# An antibody Fv against a Niyogibacteria elongation factor-like protein

Target, a translation elongation factor-like protein from Candidatus Niyogibacteria: MAKDKPLGKVSHYFDKAMVAVIKLDGGLKVGDEVKFVKGEEEFSQTIDSMQIEHESIKSAKKGQETAVKVNQPAREGTLVYKA

Starting Fv: VH: EVKLVESGEGLVKPGGSLKLSCAASGFTFDLYGMSWVRQTPEKRLDWVAYIKSDGSKKYYADTVKGRFTISRDNARNTLYLQMSSLKSEDTAMYYCTRGGQASPLFGLQVWGTGTTVTVSS VL: DIVMTQSQKFMSTSVGDRVSVTCKASQNIGLYLAWYQQKSGQSPKVVIYSADYRHSGVPDRFTGSGSGTDFTLTISNVQSEDLAEYFCHQLYNIPGTFGGGTKLEIK

The two are predicted to dock like this:
Amino acid sequence: MAKDKPLGKVSHYFDKAMVAVIKLDGGLKVGDEVKFVKGEEEFSQTIDSMQIEHESIKSAKKGQETAVKVNQPAREGTLVYKA
Amino acid sequence: EVKLVESGEGLVKPGGSLKLSCAASGFTFDLYGMSWVRQTPEKRLDWVAYIKSDGSKKYYADTVKGRFTISRDNARNTLYLQMSSLKSEDTAMYYCTRGGQASPLFGLQVWGTGTTVTVSS
Amino acid sequence: DIVMTQSQKFMSTSVGDRVSVTCKASQNIGLYLAWYQQKSGQSPKVVIYSADYRHSGVPDRFTGSGSGTDFTLTISNVQSEDLAEYFCHQLYNIPGTFGGGTKLEIK
């Protein structure tokens, strides 16, 4: 079931900055709609910005970690799905 | 174990050249941007240069621009700093450093052991 | 360049005390601030990043606070092994700049 495969997992969450670092298992682009899931908690959002190192990026691929601004807390271990 | 080990220490005359190396181990080197940071005899820390994980962009402090070249060999897990036109104010302990993969919010998570450059008549 | 100022170059304290090291940025850097500890003869080591996030293995008596321009590293219940120099570092832009350092001495 392809819909059950996560796009990635949150490896680090900066609480005050509201920045989630996502270790990717698949491609992600600015403008994608994603769902963050941890236990019974979930929320969706559009990816408005992505960062690697010191740069804003438009896309990232499997094996990379990217920093993403999130609208709600996305703590370590949160799974990320393409919506 | 994540490790960074610098080498290439030397005593050079003003105007001379020296190449520093940094051997990286214990992590996937080509996923991380790398920096050189130096510490003067007065203990001041100065950022020197940064190179992106894939080598596609390089950034330099104004004080070394045009004299120093940062480079990397991802196949050999090695970071380099080619220094030329050395001045007495370049005397310092030079550290190889690694930040976070995704964001500068991580700070400089890994520091090497340092290698000494002395520029003296 | 963003200037990072640590106004206290030296601080003396006693085991069990609480000490605060301050750092001021010349412009708003948000939360892009790290604190490094450097013991004599050693390389710097990160203790706090993102202003208040404690690095793995750092005792919980180390806390970071502040945002924008004013930042503080607080060490509660100071221990003898906390004798070191402490540097703040902004990573808001390139070049990332360091404070001048604060040397903590234990009496």
């Amino acid at each position: 079931m392809a819909k059950d495969k996560p796009l990635g997992k949150v490896s680090h969450y900066f609480d005050k900055a509201m920045v989630a670092v996502i270790k990717l298992d698949g491609g992600l682009k600015v403008g994608d709609e994603v769902k963050f899931v941890k236990g019974e908690e979930e929320f969706s959002q559009t990816i408005d910005s992505m960062q690697i190192e010191h740069e804003s990026i438009k896309s990232a691929k499997k094996g990379q970690e990217t920093a993403v601004k999130v609208n709600q807390p996305a703590r370590e271990g949160t799974l990320v799905y393409k919506a | 174990e994540v490790k960074l080990v610098e080498s290439g220490e030397g005593l050079v005359k003003p105007g001379g050249s020296l190449k520093l190396s940094c051997a990286a181990s214990g992590f996937t080197f080509d996923l991380y941007g790398m920096s050189w940071v130096r510490q003067t005899p007065e203990k001041r820390l100065d950022w020197v240069a940064y190179i992106k994980s894939d080598g596609s962009k390089k950034y330099y402090a104004d004080t070394v621009k045009g004299r120093f070249t940062i480079s990397r060999d991802n196949a050999r897990n090695t970071l380099y700093l080619q220094m030329s036109s050395l001045k007495s104010e370049d005397t310092a302990m030079y550290y190889c450093t690694r930040g976070g993969q995704a964001s500068p919010l991580f700070g400089l998570q890994v520091w090497g052991t340092g290698t000494t450059v002395t520029v003296s008549s | 360049d963003i200037v990072m100022t640590q106004s206290q170059k030296f601080m003396s304290t006693s085991v069990g005390d609480r000490v605060s090291v301050t750092c001021k940025a010349s412009q708003n850097i948000g939360l892009y601030l790290a604190w490094y500890q450097q013991k004599s003869g050693q390389s710097p080591k990160v203790v706090i990043y993102s202003a208040d996030y404690r690095h793995s293995g750092v005792p919980d008596r180390f806390t970071g606070s502040g945002s924008g321009t004013d930042f503080t590293l607080t060490i509660s219940n100071v221990q003898s092994e906390d004798l070191a120099e402490y540097f703040c570092h902004q990573l808001y832009n390139i070049p990332g700049t360091f404070g001048g350092g604060t040397k903590l001495e234990i009496k």

The site spans strand residues H12, Y13, F14, V21, Q51 and G63 to A67, and the loop stretches D15 to A17 and I52 to E55. At the start, CDR-H2 faces the acidic E53 and E55, CDR-H3 reaches from E53 across V21 to F14, and VL covers H12, F14 and K16. Binder residues carry VH or VL and are numbered sequentially along each chain; unprefixed residues are the target's.

Nothing here was made or assayed, so every structure and outcome is computed. Each design is built on, and compared with, the best design so far.

1. VH K52->R + VH P104->W is predicted to bind more tightly and becomes the best design so far. In CDR-H2, the arginine keeps the lysine's salt bridge to E55 and adds hydrogen bonds to the backbone of I52 and E53, as its broad guanidinium group allows. In CDR-H3, the tryptophan covers E53 as well as H54, while VL Y32 and VL Y92 pick up H54. Either mutation could be responsible.

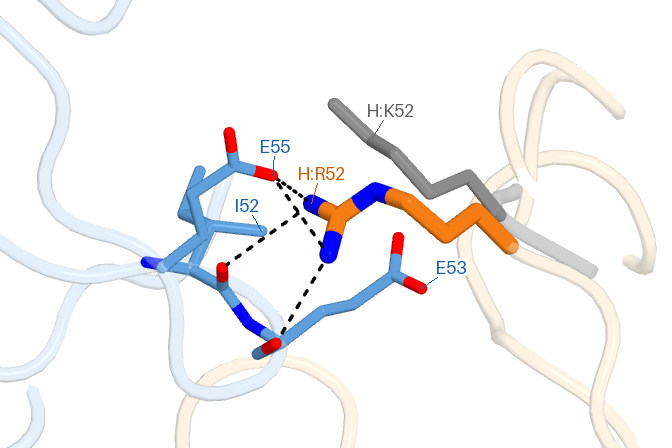
VH K52->R beside I52, E53 and E55, with the old side chain gray, the new one orange and target residues blue. Here and below, any dashes link polar atoms that lie close in one sampled model; the text follows the consensus of the predictions, so the two can differ.

2. VH S53->F + VH K57->S, both in CDR-H2, is predicted to be very harmful. The phenylalanine rests against I52 but gives up the serine's hydrogen bonds to E53, and VH R52 loses its hold on E53 too. VH 57 only grazes E55 before and after, so the disruption around E53 is the likelier cause.

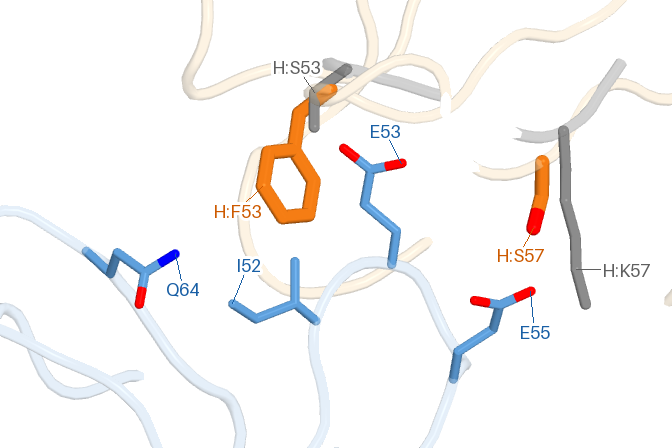
VH S53->F + VH K57->S with I52, E53, E55 and Q64.

3. For VH G33->Y + VH S53->N, the prediction is weaker binding. The new CDR-H1 tyrosine lies against E53 and hydrogen-bonds to E55. However, the asparagine makes no lasting contact, and VH R52 lets go of the target backbone. The new contacts apparently do not repay those losses.

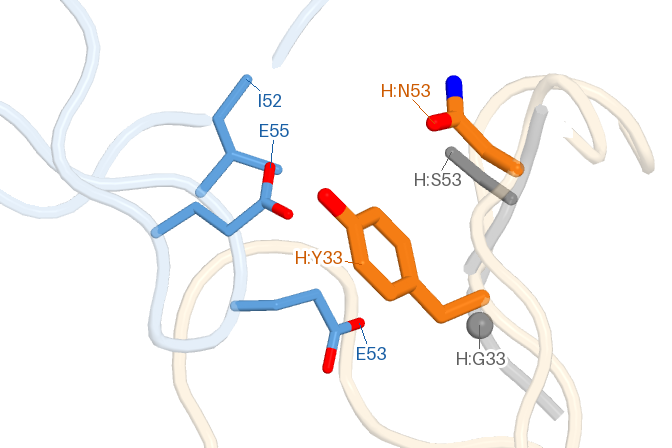
VH G33->Y + VH S53->N near I52, E53 and E55.

4. VH F106->T + VL L31->W is predicted to bind far more weakly. The phenylalanine had covered H12, F14 and V21, and the CDR-L1 leucine had touched K16 and A17. The variant cannot be placed reliably on the target, so a lost ring and added bulk both remain possible causes.

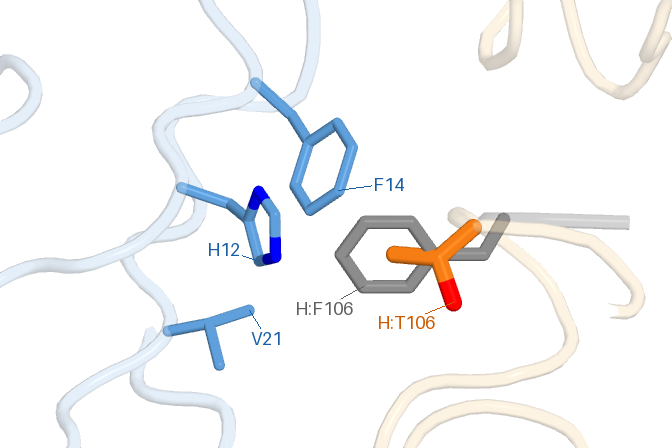
VH F106->T with H12, F14 and V21.

5. VH S103->T is predicted to be helpful and is carried forward. This CDR-H3 serine hardly reached A67, whereas threonine nestles against both F14 and A67, and neighboring VH A102 gains a backbone hydrogen bond with H54. The added methyl group probably fills a small hydrophobic gap.

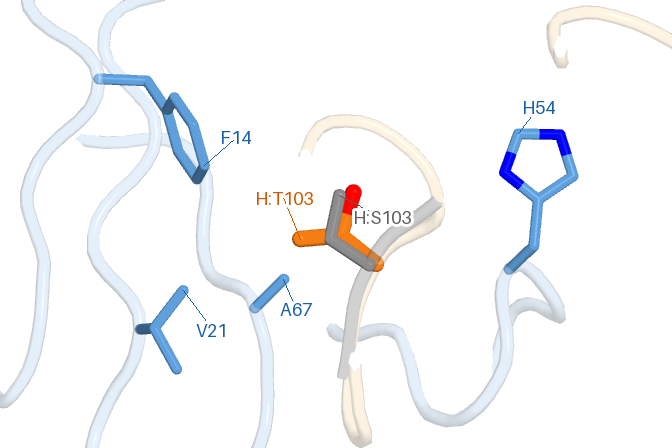
VH S103->T among F14, V21, H54 and A67.

6. VH Y50->F is predicted to be harmless, but brings no gain and is not kept. Removing the hydroxyl from this CDR-H2 residue removes its hydrogen bond to E53. That bond seems dispensable, perhaps because E53 has other partners.

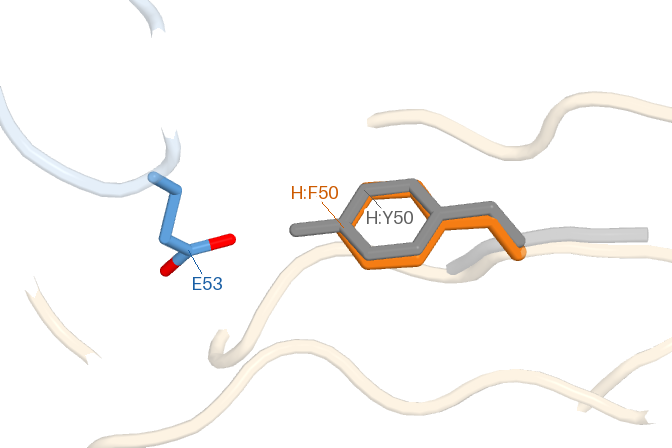
VH Y50->F next to E53.

7. VL P95->R leaves predicted binding about the same and is set aside. Neither residue at this CDR-L3 position makes steady contact with the target, so the added charge has no evident partner. VL D52 loses its packing against K16 at no apparent cost.

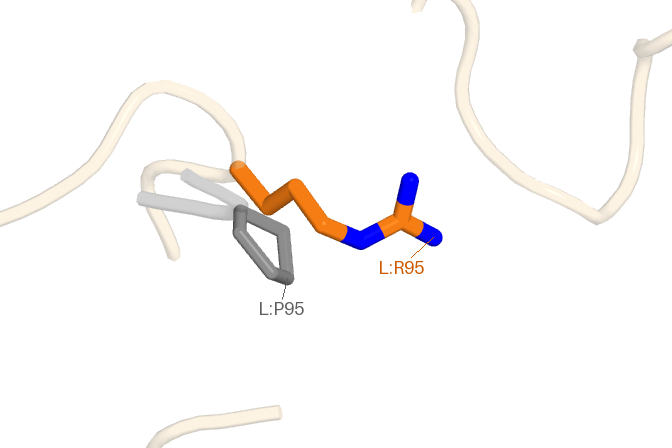
VL P95->R, with no target residue close enough to be drawn.

8. VH S53->M is predicted to be harmful. Methionine retains the backbone hydrogen bond to E53 and leans against that residue, but cannot replace the bond from the serine hydroxyl. This lone mutation suggests that the carboxylate is better served by a small donor than by nonpolar contact.

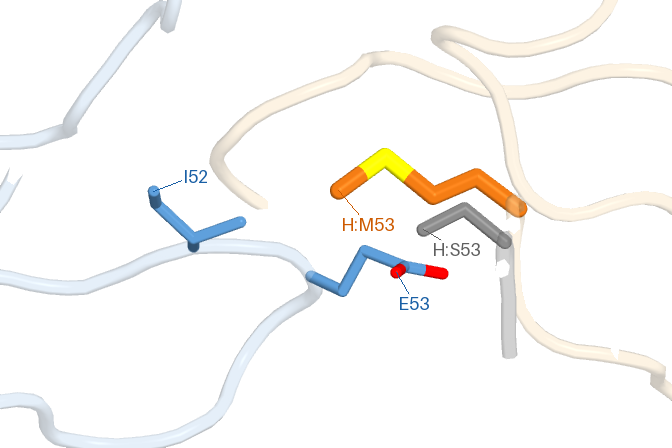
VH S53->M beside I52 and E53.

9. With VH F106->Y + VL L91->Q, predicted binding is essentially unchanged, and neither is kept. Tyrosine covers H12, F14 and V21 as phenylalanine did, so the patch appears to tolerate a hydroxyl on the ring. VL 91, in CDR-L3, only brushes H54 in either form. VH Q101 loses its hydrogen bond to the E65 backbone without a visible net penalty.

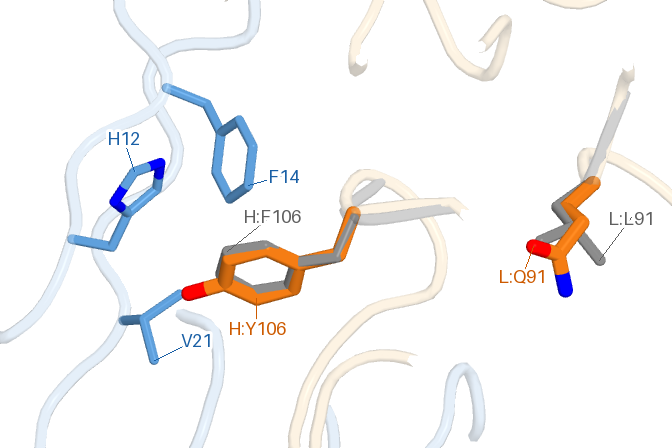
VH F106->Y + VL L91->Q with H12, F14 and V21.

10. VH S53->A + VL Y32->L is predicted to bind much more weakly. Alanine keeps only the backbone bond to E53, again pointing to the serine hydroxyl. The CDR-L1 leucine still touches H54, but without an aromatic ring, and VL Y92 loses its backbone hydrogen bond to H54. Both mutations may contribute.

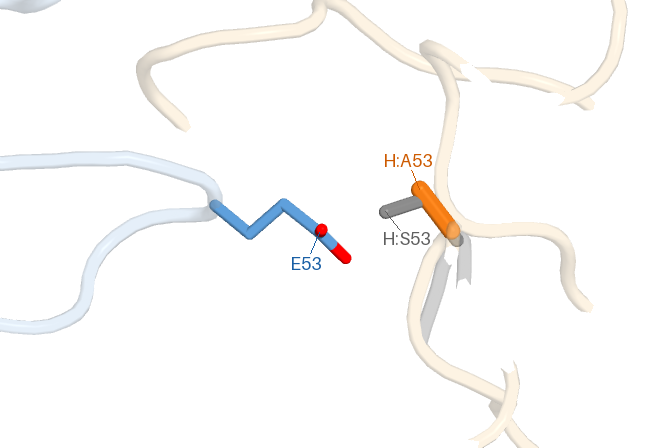
VH S53->A next to E53.

11. Weaker binding is predicted for VH A102->P + VH F106->Y. Proline preserves the alanine's contacts and adds V21, while the tyrosine holds the same patch. Next door, VH Q101 loses E65, and its backbone pairing with E53 gives way to a different hydrogen bond. Since the tyrosine was tolerated in design 9, proline constraining CDR-H3 is the likelier explanation.

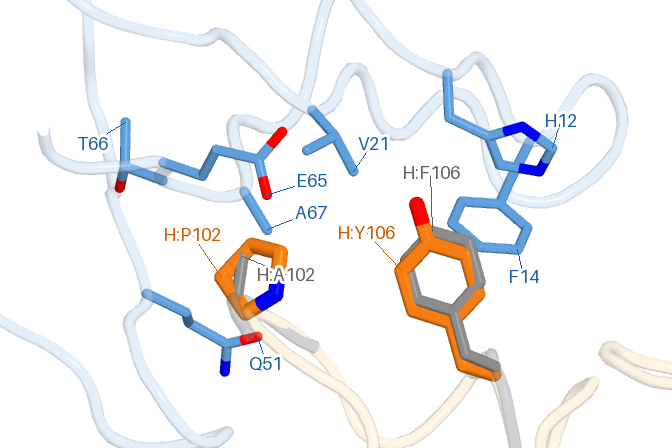
VH A102->P + VH F106->Y with H12, F14, V21, E65, T66 and A67.

12. VH W104->Y + VL P95->R is predicted to be harmful. Tyrosine still meets H54, but VH A102 slips off E65, and the arginine again finds no partner. VL P95->R was neutral alone, which suggests that the larger tryptophan ring suits H54 better.

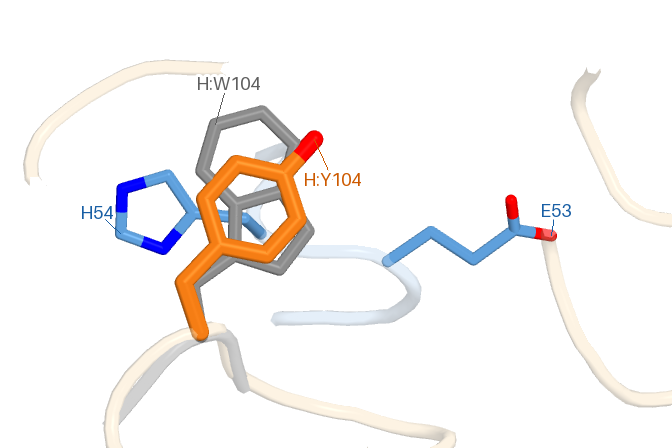
VH W104->Y beside E53 and H54.

13. VH Q101->H + VL D52->L is predicted to bind more weakly. Histidine reproduces the glutamine's contacts with E53 and E65, though VH A102 loses its backbone bond with H54. In CDR-L2, leucine removes a like charge near D15 but also the salt bridge to K16. That bridge may matter more than the repulsion, although the mutations are not separated.

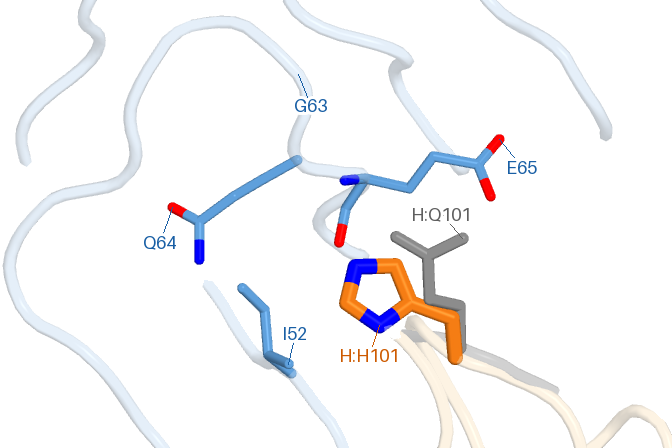
VH Q101->H near I52, G63, Q64 and E65.

14. VH T103->R is predicted to be severely harmful. The threonine fitted against F14 and A67, and with arginine no dependable bound arrangement emerges. A space that welcomes a methyl group probably cannot take a long, charged side chain.

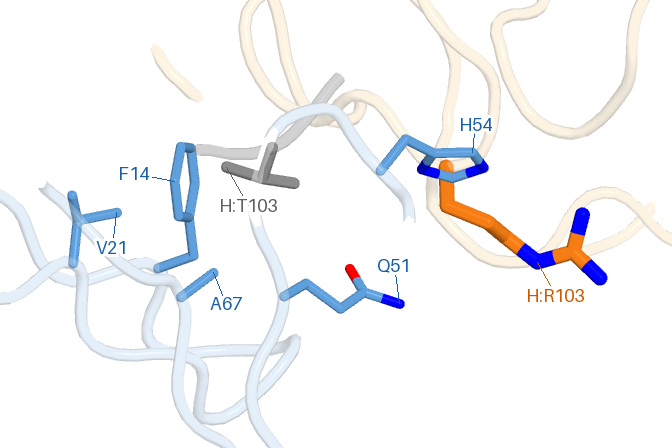
VH T103->R laid onto the earlier design's pose, among F14, V21, Q51, H54 and A67.

15. Tighter binding is predicted for VH Y50->L + VL Y53->F, which becomes the best design so far. The leucine gives up the E53 hydrogen bond that seemed dispensable in design 6. The CDR-L2 phenylalanine stays against H12 and F14 but sheds the tyrosine's hydrogen bonds to Y13 and D15. Contacts are only lost, so they do not explain the gain, and neither mutation can be credited alone.

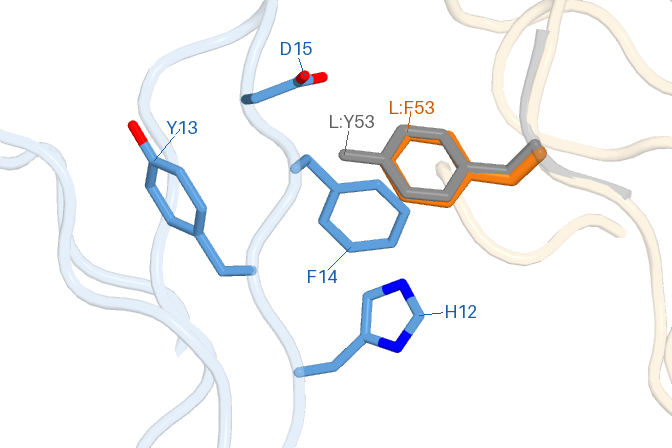
VL Y53->F with H12, Y13, F14 and D15.

16. VH G33->E + VH Q101->N is predicted to bind far more weakly. Glutamate puts a negative charge against E53, where glycine barely made contact, so repulsion is a likely cause. The shorter asparagine may add to the cost: it keeps the backbone pairing with E53 but hydrogen-bonds to the side chain of E65 instead of its backbone.

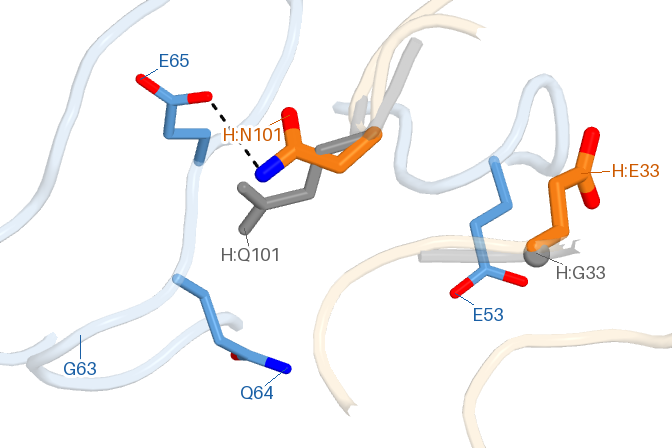
VH G33->E + VH Q101->N with E53, G63, Q64 and E65.

17. VH S53->K + VH F106->N is predicted to be harmful. Despite its charge, lysine forms no salt bridge with E53, and the serine's side-chain hydrogen bond is gone. Asparagine only skims H12 and F14 and leaves V21, while VL F53 loses F14. Either loss could account for the result.

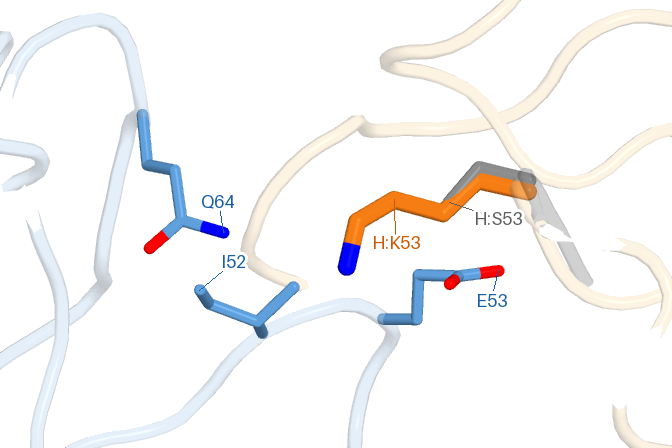
VH S53->K near I52, E53 and Q64.

The best design overall is design 15, carrying VH Y50->L + VH K52->R + VH S103->T + VH P104->W + VL Y53->F. It is predicted to bind much more tightly than the starting Fv, with a confidently modelled interface.

Final Fv: VH: EVKLVESGEGLVKPGGSLKLSCAASGFTFDLYGMSWVRQTPEKRLDWVALIRSDGSKKYYADTVKGRFTISRDNARNTLYLQMSSLKSEDTAMYYCTRGGQATWLFGLQVWGTGTTVTVSS VL: DIVMTQSQKFMSTSVGDRVSVTCKASQNIGLYLAWYQQKSGQSPKVVIYSADFRHSGVPDRFTGSGSGTDFTLTISNVQSEDLAEYFCHQLYNIPGTFGGGTKLEIK

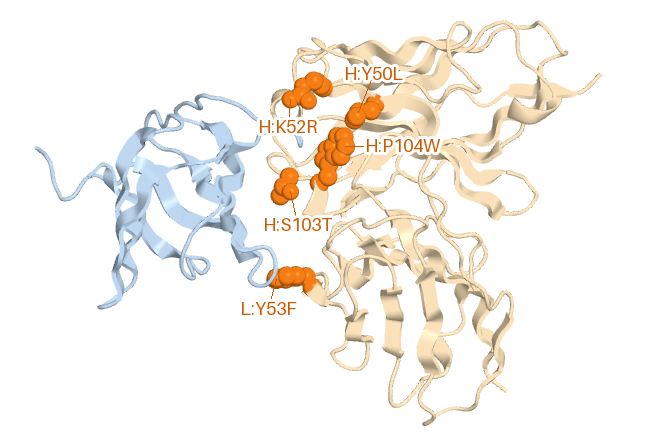
The final complex, with the target pale blue, the binder pale orange and side chains that differ from the start as orange spheres.

At the target's I52 to E55 loop, the predictions favor hydrogen-bond donors and positive charge: serine at VH 53 for E53, arginine at VH 52 for E55 and the nearby backbone, and lysine at VH 57 for E55. VH Q101 and VH A102 pair with this loop through their backbones, and H54 appears to suit large rings, namely VH W104 and VL Y32. Around H12, F14, V21 and A67, the predictions favor compact threonine at VH 103 and aromatic cover from VH 106, VL Y49 and VL 53, with VL D52 answering K16. The tyrosine hydroxyls at VH 50 and VL 53 look unnecessary.

The clearest things to avoid are replacing VH S53, since every design that does so is predicted to bind more weakly, and putting a long, charged residue at VH 103. Paired mutations also argue, less firmly, against an acid beside E53, proline at VH 102, a small polar residue at VH 106 and losing the salt bridge to K16.